A nanobody against RNA pyrophosphohydrolase, mutation by mutation

The target is a bacterial RNA pyrophosphohydrolase.

Target sequence: MVKDSNYRLNVGIIIVNDNGKLLLCKRSNSNNWQFPQGGIDFGEKPLNAAIRETFEEVGIKSNCIEMIAETNNWYKYDVPINKRKKNFLQKKFLGQKQKWFLFKLIKNCKVSFANDPANEFEEHKWVSYWHPITKIVSFKKDVYRNALLEFKETYSNMFSNKN

Starting nanobody, numbered sequentially along the chain: EVQLLESGGGLVQPGGSLRLSCAASGWGVSRYVLAWFRQAPGKERELVSEIEPDGSTGYADSVKGRFTISRDNSKNTLYLQMNSLKPEDTAVYYCNAVFYRGEYYYEYWGQGTLVTVSS

Predicted complex (target, then binder):
Amino acid sequence: MVKDSNYRLNVGIIIVNDNGKLLLCKRSNSNNWQFPQGGIDFGEKPLNAAIRETFEEVGIKSNCIEMIAETNNWYKYDVPINKRKKNFLQKKFLGQKQKWFLFKLIKNCKVSFANDPANEFEEHKWVSYWHPITKIVSFKKDVYRNALLEFKETYSNMFSNKN
Amino acid sequence: EVQLLESGGGLVQPGGSLRLSCAASGWGVSRYVLAWFRQAPGKERELVSEIEPDGSTGYADSVKGRFTISRDNSKNTLYLQMNSLKPEDTAVYYCNAVFYRGEYYYEYWGQGTLVTVSS
Repeated sequence: MVKDSNYRLNVGIIIVNDNGKLLLCKRSNSNNWQFPQGGIDFGEKPLNAAIRETFEEVGIKSNCIEMIAETNNWYKYDVPINKRKKNFLQKKFLGQKQKWFLFKLIKNCKVSFANDPANEFEEHKWVSYWHPITKIVSFKKDVYRNALLEFKETYSNMFSNKN
Repeated sequence: EVQLLESGGGLVQPGGSLRLSCAASGWGVSRYVLAWFRQAPGKERELVSEIEPDGSTGYADSVKGRFTISRDNSKNTLYLQMNSLKPEDTAVYYCNAVFYRGEYYYEYWGQGTLVTVSS
């Protein structure tokens, strides 16, 4: 933890519905699509951060989802230099260090962006398992690949009885 | 939206003290990086002090040992205790709040409060 103080602690959130589709969200005022993601607060466990950010970013309450898996590893990505803040305490950060979570939607709960003070997203789609890699910015592709690879066996087993 | 309102500015003699406050509304700021900036007449806005959600602080060299930044998350308020004030501390002081979400950040500014250090 201390040795990795050059990275902001963060969670990535993958929500799968009954049709095996993943929630992907469009950033406001852009054509950029991504999984929900957010910071881990000081003293907060990663799972609790993932549940909190799920409600904040996409309006899905904890009783709408079941935690299926989390990644064994933390995955880092560096942010391009021109996107980094240079304030005293912020200039040390190279990017994010993320723990990823796979949730299953267990109720017909609707996506809502109304609970996000940042208004980060404006649109959503339910997409095929590998689709997000084709849409994500280049500096996040390895993290997305690693997280989806970690979850692939669990995902496949989840839908094996629907043959 | 986060809204920020500074107070506590005024006229003070060299060597004096002031305490600035910044009240946040709209949303709680406990998860934000909070900061004080200042802008003296004819100069660019400069970062004075910064405080993380975990309480870690940073200071400009020109104010170290004299200024103390603090936050009270239960009151949604940021403070700057300014001691041993000098004429060169004369500026409009701005409250700043930044929320980081991945590689993106969302930044909010107050309207500023004037501090004048003069005999």

Nothing here was measured in a laboratory: the structures are computed models, and each effect was called from a structure prediction model's own score for the interface.

The first mutant was W27R + G28I, in CDR1. In the starting design, the binder's Trp27 packed on the target's Pro117, while Gly28 had no steady contact. Computed binding was essentially unchanged, and the working design stayed as it was. Arg27 still packed on Pro117 and added a salt bridge to Glu56, but Ile28 found nothing to touch. Nearby, the binder's Glu52 exchanged a hydrogen bond to Gln90 for a salt bridge to Arg8. The new charge pairing was probably offset by the loss of aromatic surface.

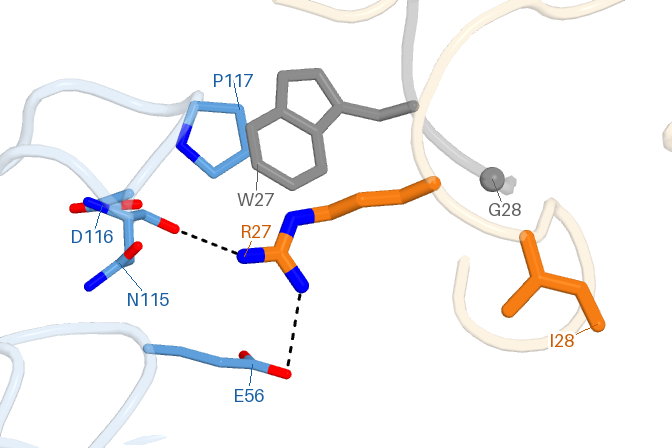
W27R + G28I, drawn with target residues Glu56, Asn115, Asp116 and Pro117; the old side chains are gray, the new ones orange and the target's residues blue. The close-ups each come from a single predicted structure, whose polar contacts are dashed; a bond that most other predictions lack is treated as absent in the text.

The next mutant, Y32F + Y104G, changed CDR1 and CDR3. Tyr32 only grazed Pro117, whereas Tyr104 packed on the target's Arg27 and hydrogen-bonded to it. Predicted affinity decreased, and the mutations were not kept. Phe32 made no steady contact, and Gly104 did no more than brush Lys83. The binder's Glu50 also lost its hydrogen bond to Asn87. Glycine has no side chain with which to replace the tyrosine's contacts, which probably accounts for part of the loss.

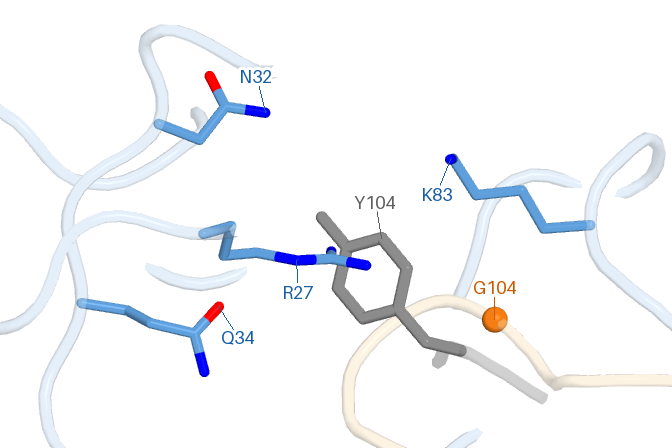
Y104G, with target residues Arg27, Asn32, Gln34 and Lys83.

R101K + Y105D altered two CDR3 residues. Arg101 formed salt bridges with an acidic group on the target, Glu53, Glu56, Glu57, Asp116 and Glu120, and Tyr105 packed on Lys85. The mutant was far inferior by the score, so the working design was unchanged. The model could not place it reliably, leaving no new contacts to read. Charge alone doesn't explain the result: lysine keeps arginine's positive charge, and aspartate is opposite in charge to Lys85.

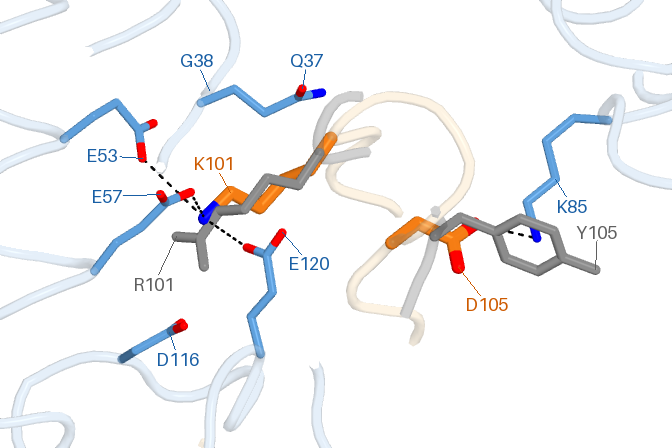
R101K + Y105D, with target residues Gln37, Gly38, Glu53, Glu57, Lys85, Asp116 and Glu120.

W27R + Y104G brought together two mutations already seen in other pairings. Trp27 packed on Pro117, and Tyr104 packed on and hydrogen-bonded to Arg27. Predicted affinity fell sharply, and the working design was retained. No dependable pose was returned. Two aromatic side chains were given up at once, which may be more than the interface could spare, though neither mutation was tested alone.

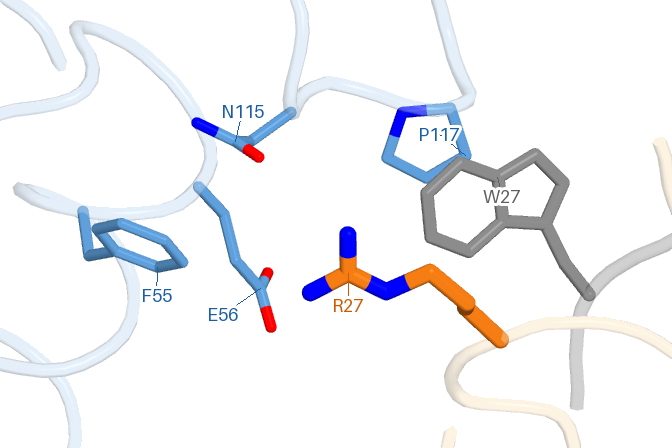
W27R, with target residues Phe55, Glu56, Asn115 and Pro117.

In E103S + Y105D, both changes again lay in CDR3. Glu103 hydrogen-bonded to the target's Gln37 and Tyr77, packed on Val79 and Phe139, and formed a salt bridge with Lys140; Tyr105 packed on Lys85. Computed binding went down by a wide margin, and neither mutation was adopted. The interface was not modelled with confidence. Serine is short and uncharged, so it cannot form the salt bridge to Lys140, a likely contributor alongside the change at 105.

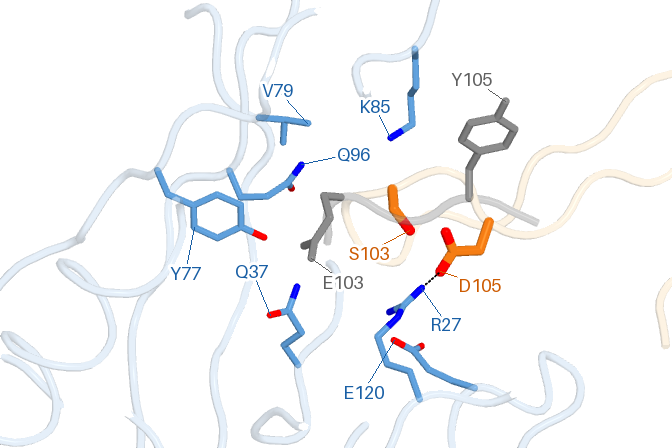
E103S + Y105D, with target residues Arg27, Gln37, Tyr77, Val79, Lys85, Gln96 and Glu120.

Y100F + R101D changed neighbouring CDR3 residues. Tyr100 packed on Arg8, Lys85 and Gln90, and Arg101 held its salt bridges to the five acidic residues. The mutant was inferior by a large margin, and the working design stood. Its pose was too uncertain to interpret. Aspartate would set a negative charge against a group of negative charges, so repulsion is a plausible cause; the part played by Phe100 cannot be separated.

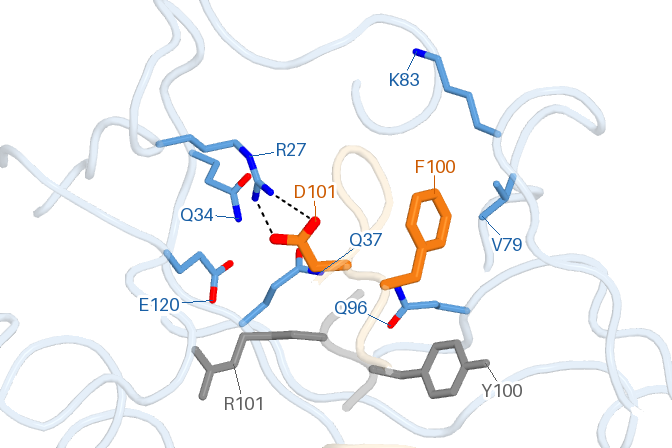
Y100F + R101D, with target residues Arg27, Gln34, Gln37, Val79, Lys83, Gln96 and Glu120.

E50D + F99S + Y100V + Y104E reached from CDR2 into CDR3. Glu50 hydrogen-bonded to Asn87 and Gln90 and to the backbone of Phe88 and Leu89. Phe99 just touched Ala118, Tyr100 packed on Arg8, Lys85 and Gln90, and Tyr104 engaged Arg27. Predicted affinity decreased greatly, and the mutations were dropped. The model settled on no reliable arrangement. Three aromatic side chains vanished together, probably costing contact surface, but the four effects cannot be told apart.

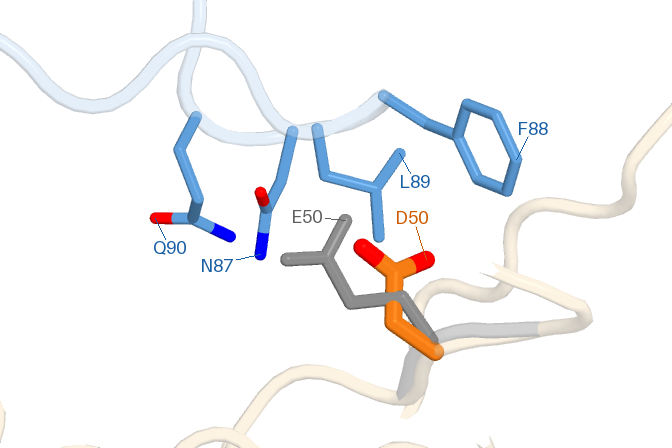
E50D laid onto the earlier design's pose, with target residues Asn87, Phe88, Leu89 and Gln90.

E52G + Y106G put glycine at one CDR2 and one CDR3 position. Glu52 packed on Leu89 and hydrogen-bonded to Gln90, while Tyr106 packed on Ala118 and hydrogen-bonded to Arg27. The mutant was superior by the score, and it became the working design. The glycines themselves only skimmed Leu89 and Ala118. Elsewhere, Trp27 now packed on Asn115, Glu50 on Phe88 and Arg101 on Gln37, while Glu50 let go of Gln90. These modest exchanges do not fully explain the gain, nor do they show which glycine mattered.

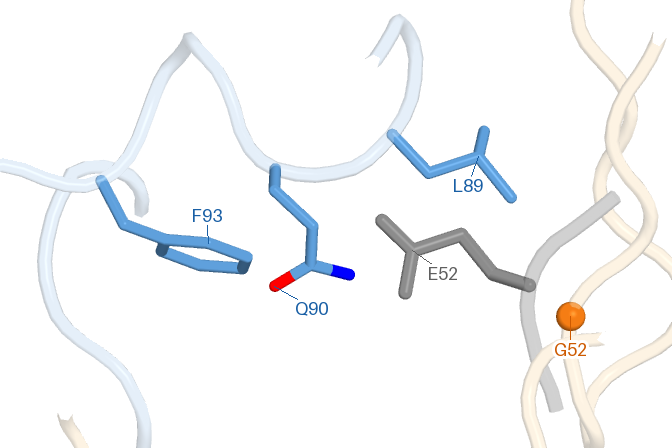
E52G, with target residues Leu89, Gln90 and Phe93.

Y59P + F99V was built on that new working design. Tyr59, in CDR2, merely brushed Phe88, and Phe99, in CDR3, packed on Ala118. Computed binding dropped steeply, and the working design was kept. The mutant had no trustworthy pose. Such slight contacts make the size of the loss hard to explain; proline's restriction of the backbone is one possible cause.

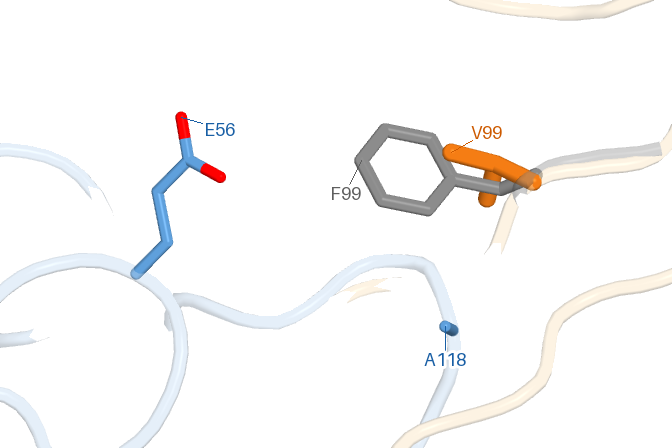
F99V laid onto the earlier design's pose, with target residues Glu56 and Ala118.

R31H + Y105S touched CDR1 and CDR3. Arg31 formed salt bridges with Glu53 and Glu56, despite lying near the like-charged Arg52, and Tyr105 packed on Lys85. Predicted affinity fell far, and the mutations were set aside. His31 packed on Asp41 but lost both salt bridges, and Ser105 hydrogen-bonded to Lys85 in place of the packing. Histidine is usually mostly neutral near physiological pH, so it probably replaces arginine poorly beside acidic residues.

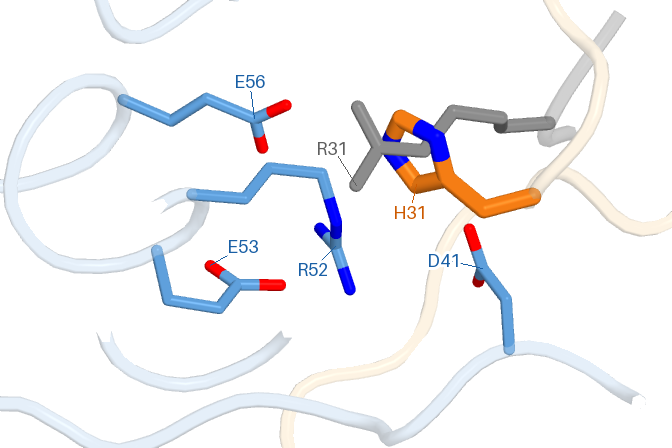
R31H, with target residues Asp41, Arg52, Glu53 and Glu56.

E50W + G52D + Y104F + Y105M changed two residues in CDR2 and two in CDR3. Glu50 hydrogen-bonded to Asn87 and to the backbone of Phe88 and Leu89; Gly52 scarcely met Leu89. Tyr104 now packed on Arg27, Ala118 and Glu120 and hydrogen-bonded to the backbone of Ala118 and Asn119, and Tyr105 packed on Lys85. The mutant was greatly inferior by the score and was not carried forward. Its contacts could not be assigned. Tryptophan lacks the carboxylate that served Glu50, a probable factor among four changes.

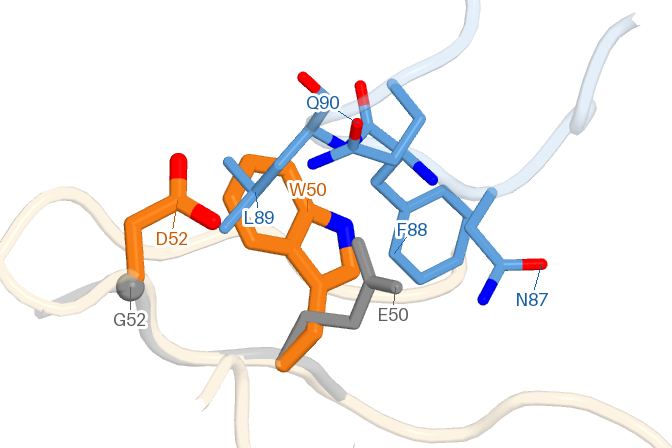
E50W + G52D laid onto the earlier design's pose, with target residues Asn87, Phe88, Leu89 and Gln90.

W27Y + Y32I + E50D + Y108L spread across all three CDRs. Trp27 packed on Asn115 and Pro117, Tyr32 grazed Pro117, Glu50 made its hydrogen bonds to Asn87 and the backbone of Phe88 and Leu89, and Tyr108 hydrogen-bonded to the backbone of Pro117. Computed binding went down markedly, leaving the working design in place. Tyr27 gained a hydrogen bond to Glu56, and Asp50 kept its backbone bonds but lost Asn87. Leu108 just met Pro117, and Glu103 lost its salt bridge to Arg27. Leucine's side chain cannot hydrogen-bond, which may explain part of the loss.

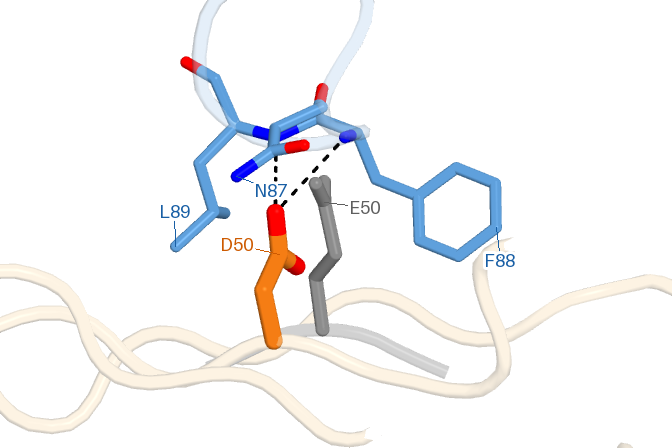
E50D, with target residues Asn87, Phe88 and Leu89.

Y32I + R101Y + Y104Q + G106T followed. Tyr32 and Gly106 had only marginal contacts, with Pro117 and Ala118. Arg101 bridged to the five acidic residues, and Tyr104 packed on Arg27, Ala118 and Glu120. Predicted affinity decreased heavily, and nothing was adopted. Tyr101 packed on Ala118 and Glu120 but made no salt bridge, and Gln104 kept only Arg27. The loss of arginine's positive charge is a likely contributor.

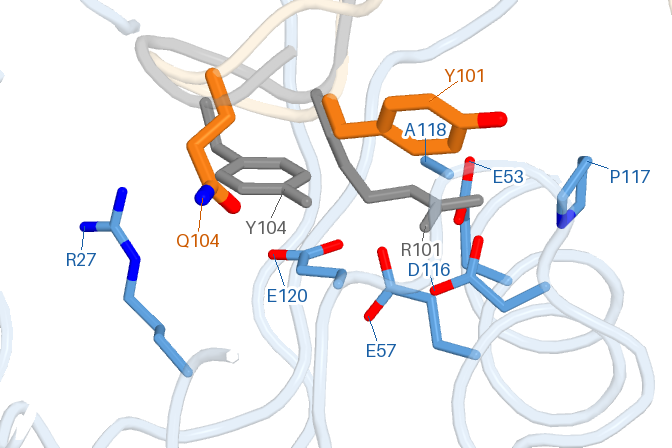
R101Y + Y104Q, with target residues Arg27, Glu53, Glu57, Asp116, Pro117, Ala118 and Glu120.

R31G + S56T + G106I + Y108R again spanned the three CDRs. Arg31 held Glu53 and Glu56, Ser56 skirted Leu89, Gly106 lay lightly against Ala118, and Tyr108 hydrogen-bonded to the backbone of Pro117. The mutant was much inferior by the score, and the working design remained. Gly31 hardly reached Asp41, Ile106 packed on Ala118, and Arg108 lost the hydrogen bond. Glycine offers no charge to pair with Glu53 and Glu56, which probably hurt.

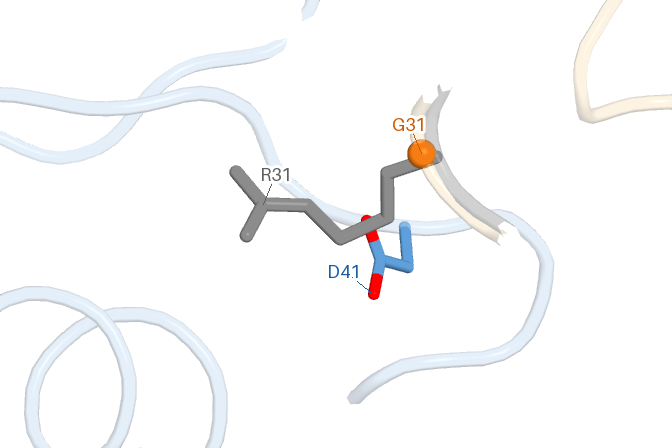
R31G, with the old binder laid onto the new pose and target residue Asp41 drawn.

R31Y + G58W + R101L + E103Y replaced three charged residues. Arg31 and Arg101 were paired with acidic target residues, Glu103 with Arg27 and Lys140, and Gly58 lay at the margin of Phe88 and Leu89. Predicted affinity fell drastically, and the mutations were discarded. No pose could be trusted. The removal of three charges that had opposite partners is the likeliest reason, although Trp58 may have added to it.

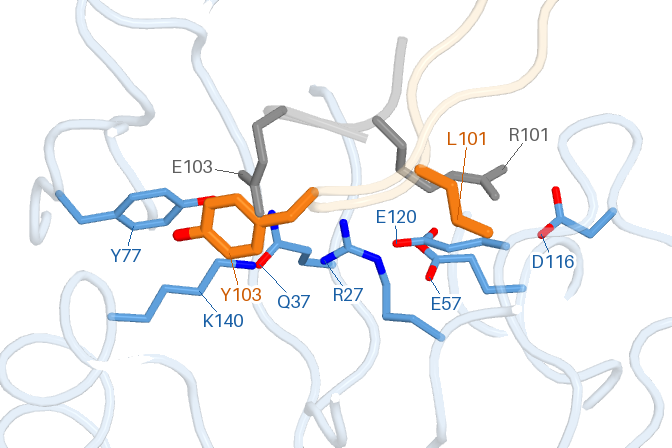
R101L + E103Y laid onto the earlier design's pose, with target residues Arg27, Gln37, Glu57, Tyr77, Asp116, Glu120 and Lys140.

G102L + G106F enlarged two CDR3 glycines. Gly102 lightly met Arg8, Asn10, Gln37 and Gln96, and Gly106 touched Ala118 at most. Computed binding went down, and the working design was unchanged. Leu102 packed on Asn10, Gln37 and Gln96, and Phe106 on Ala118 and Glu120. Meanwhile Arg101 lost its packing on Gln37 and Gly38 and its salt bridge to Glu56. The added bulk may have gained surface at the arginine's expense.

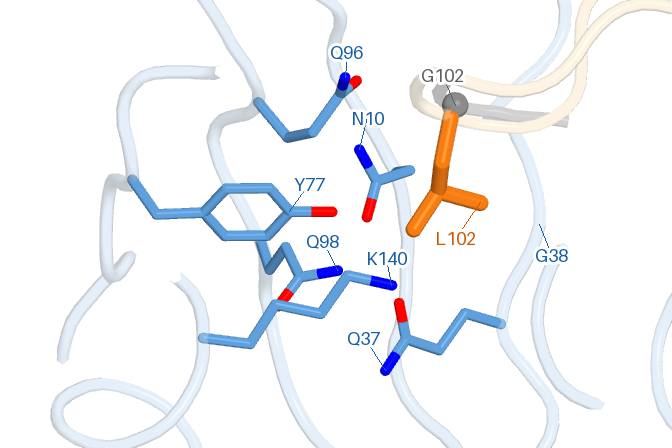
G102L, with target residues Asn10, Gln37, Gly38, Tyr77, Gln96, Gln98 and Lys140.

Y32F + Y59F + F99I + Y104F changed four aromatic residues. Tyr32 and Tyr59 grazed Pro117 and Phe88, Phe99 packed on Ala118, and Tyr104 packed on Arg27, Ala118 and Glu120 with hydrogen bonds to the backbone of Ala118 and Asn119. Predicted affinity increased, and this mutant became the working design. Phe32 now packed on Pro117, Ile99 on Pro117 and Ala118, and Phe104 on Arg27, Ala118, Asn119 and Glu120, without the hydrogen bonds. Less polar side chains probably suit the surface around Pro117 and Ala118, though the four mutations were not separated.

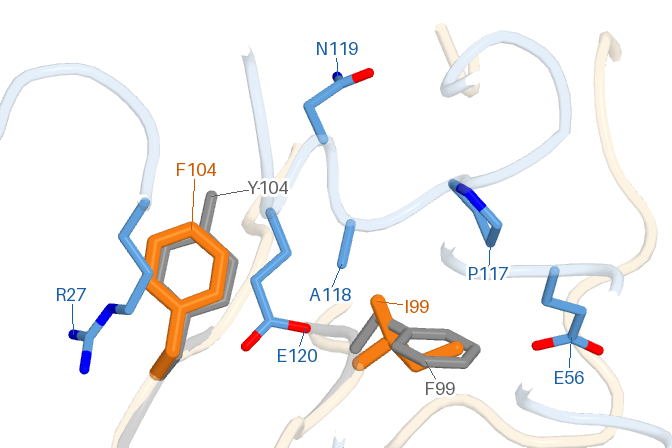
F99I + Y104F, with target residues Arg27, Glu56, Pro117, Ala118, Asn119 and Glu120.

That mutant was the best design overall, far superior to the start by the score, though its modelled interface is only moderately confident. It carries Y32F, E52G, Y59F, F99I, Y104F and Y106G.

Final nanobody: EVQLLESGGGLVQPGGSLRLSCAASGWGVSRFVLAWFRQAPGKERELVSEIGPDGSTGFADSVKGRFTISRDNSKNTLYLQMNSLKPEDTAVYYCNAVIYRGEFYGEYWGQGTLVTVSS

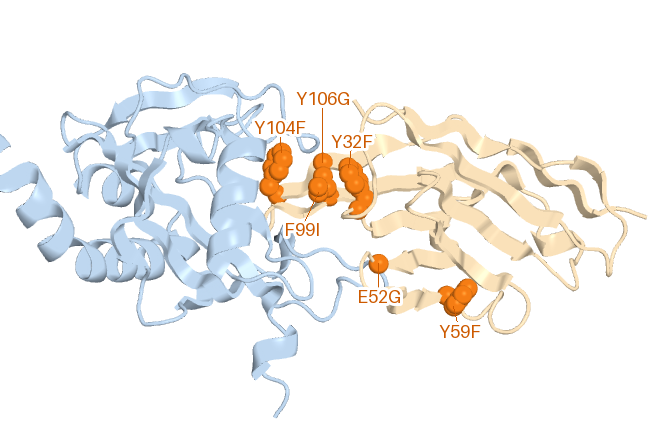
The whole final complex, with the target pale blue, the binder pale orange and the side chains that differ from the start shown as orange spheres.

What the predictions favor on this target is a binder that matches its charges and covers the patch between them. Positions 31 and 101 look best as arginine, facing Glu53, Glu56 and, for 101, also Glu57, Asp116 and Glu120; every replacement tried fared much worse, even lysine at 101. Position 103 favors glutamate, which meets Arg27 and Lys140, and position 50 favors glutamate over aspartate or tryptophan for its bonds around Asn87, Phe88 and Leu89. All of these replacements came with other mutations, so the lessons are likely rather than proven.

Around Pro117 and Ala118, the predictions favor phenylalanine at 32 and 104 and isoleucine at 99, with tryptophan at 27 and tyrosine at 108 completing the patch. Tyrosine is the safer choice at 100 and 105, near Lys85. Glycine is favored at 52 and 106, and larger residues at 102 or 106 appeared only in mutants that lost. The changes to avoid are reversed or missing charge at 101, glycine at 104 and, more tentatively, proline at 59.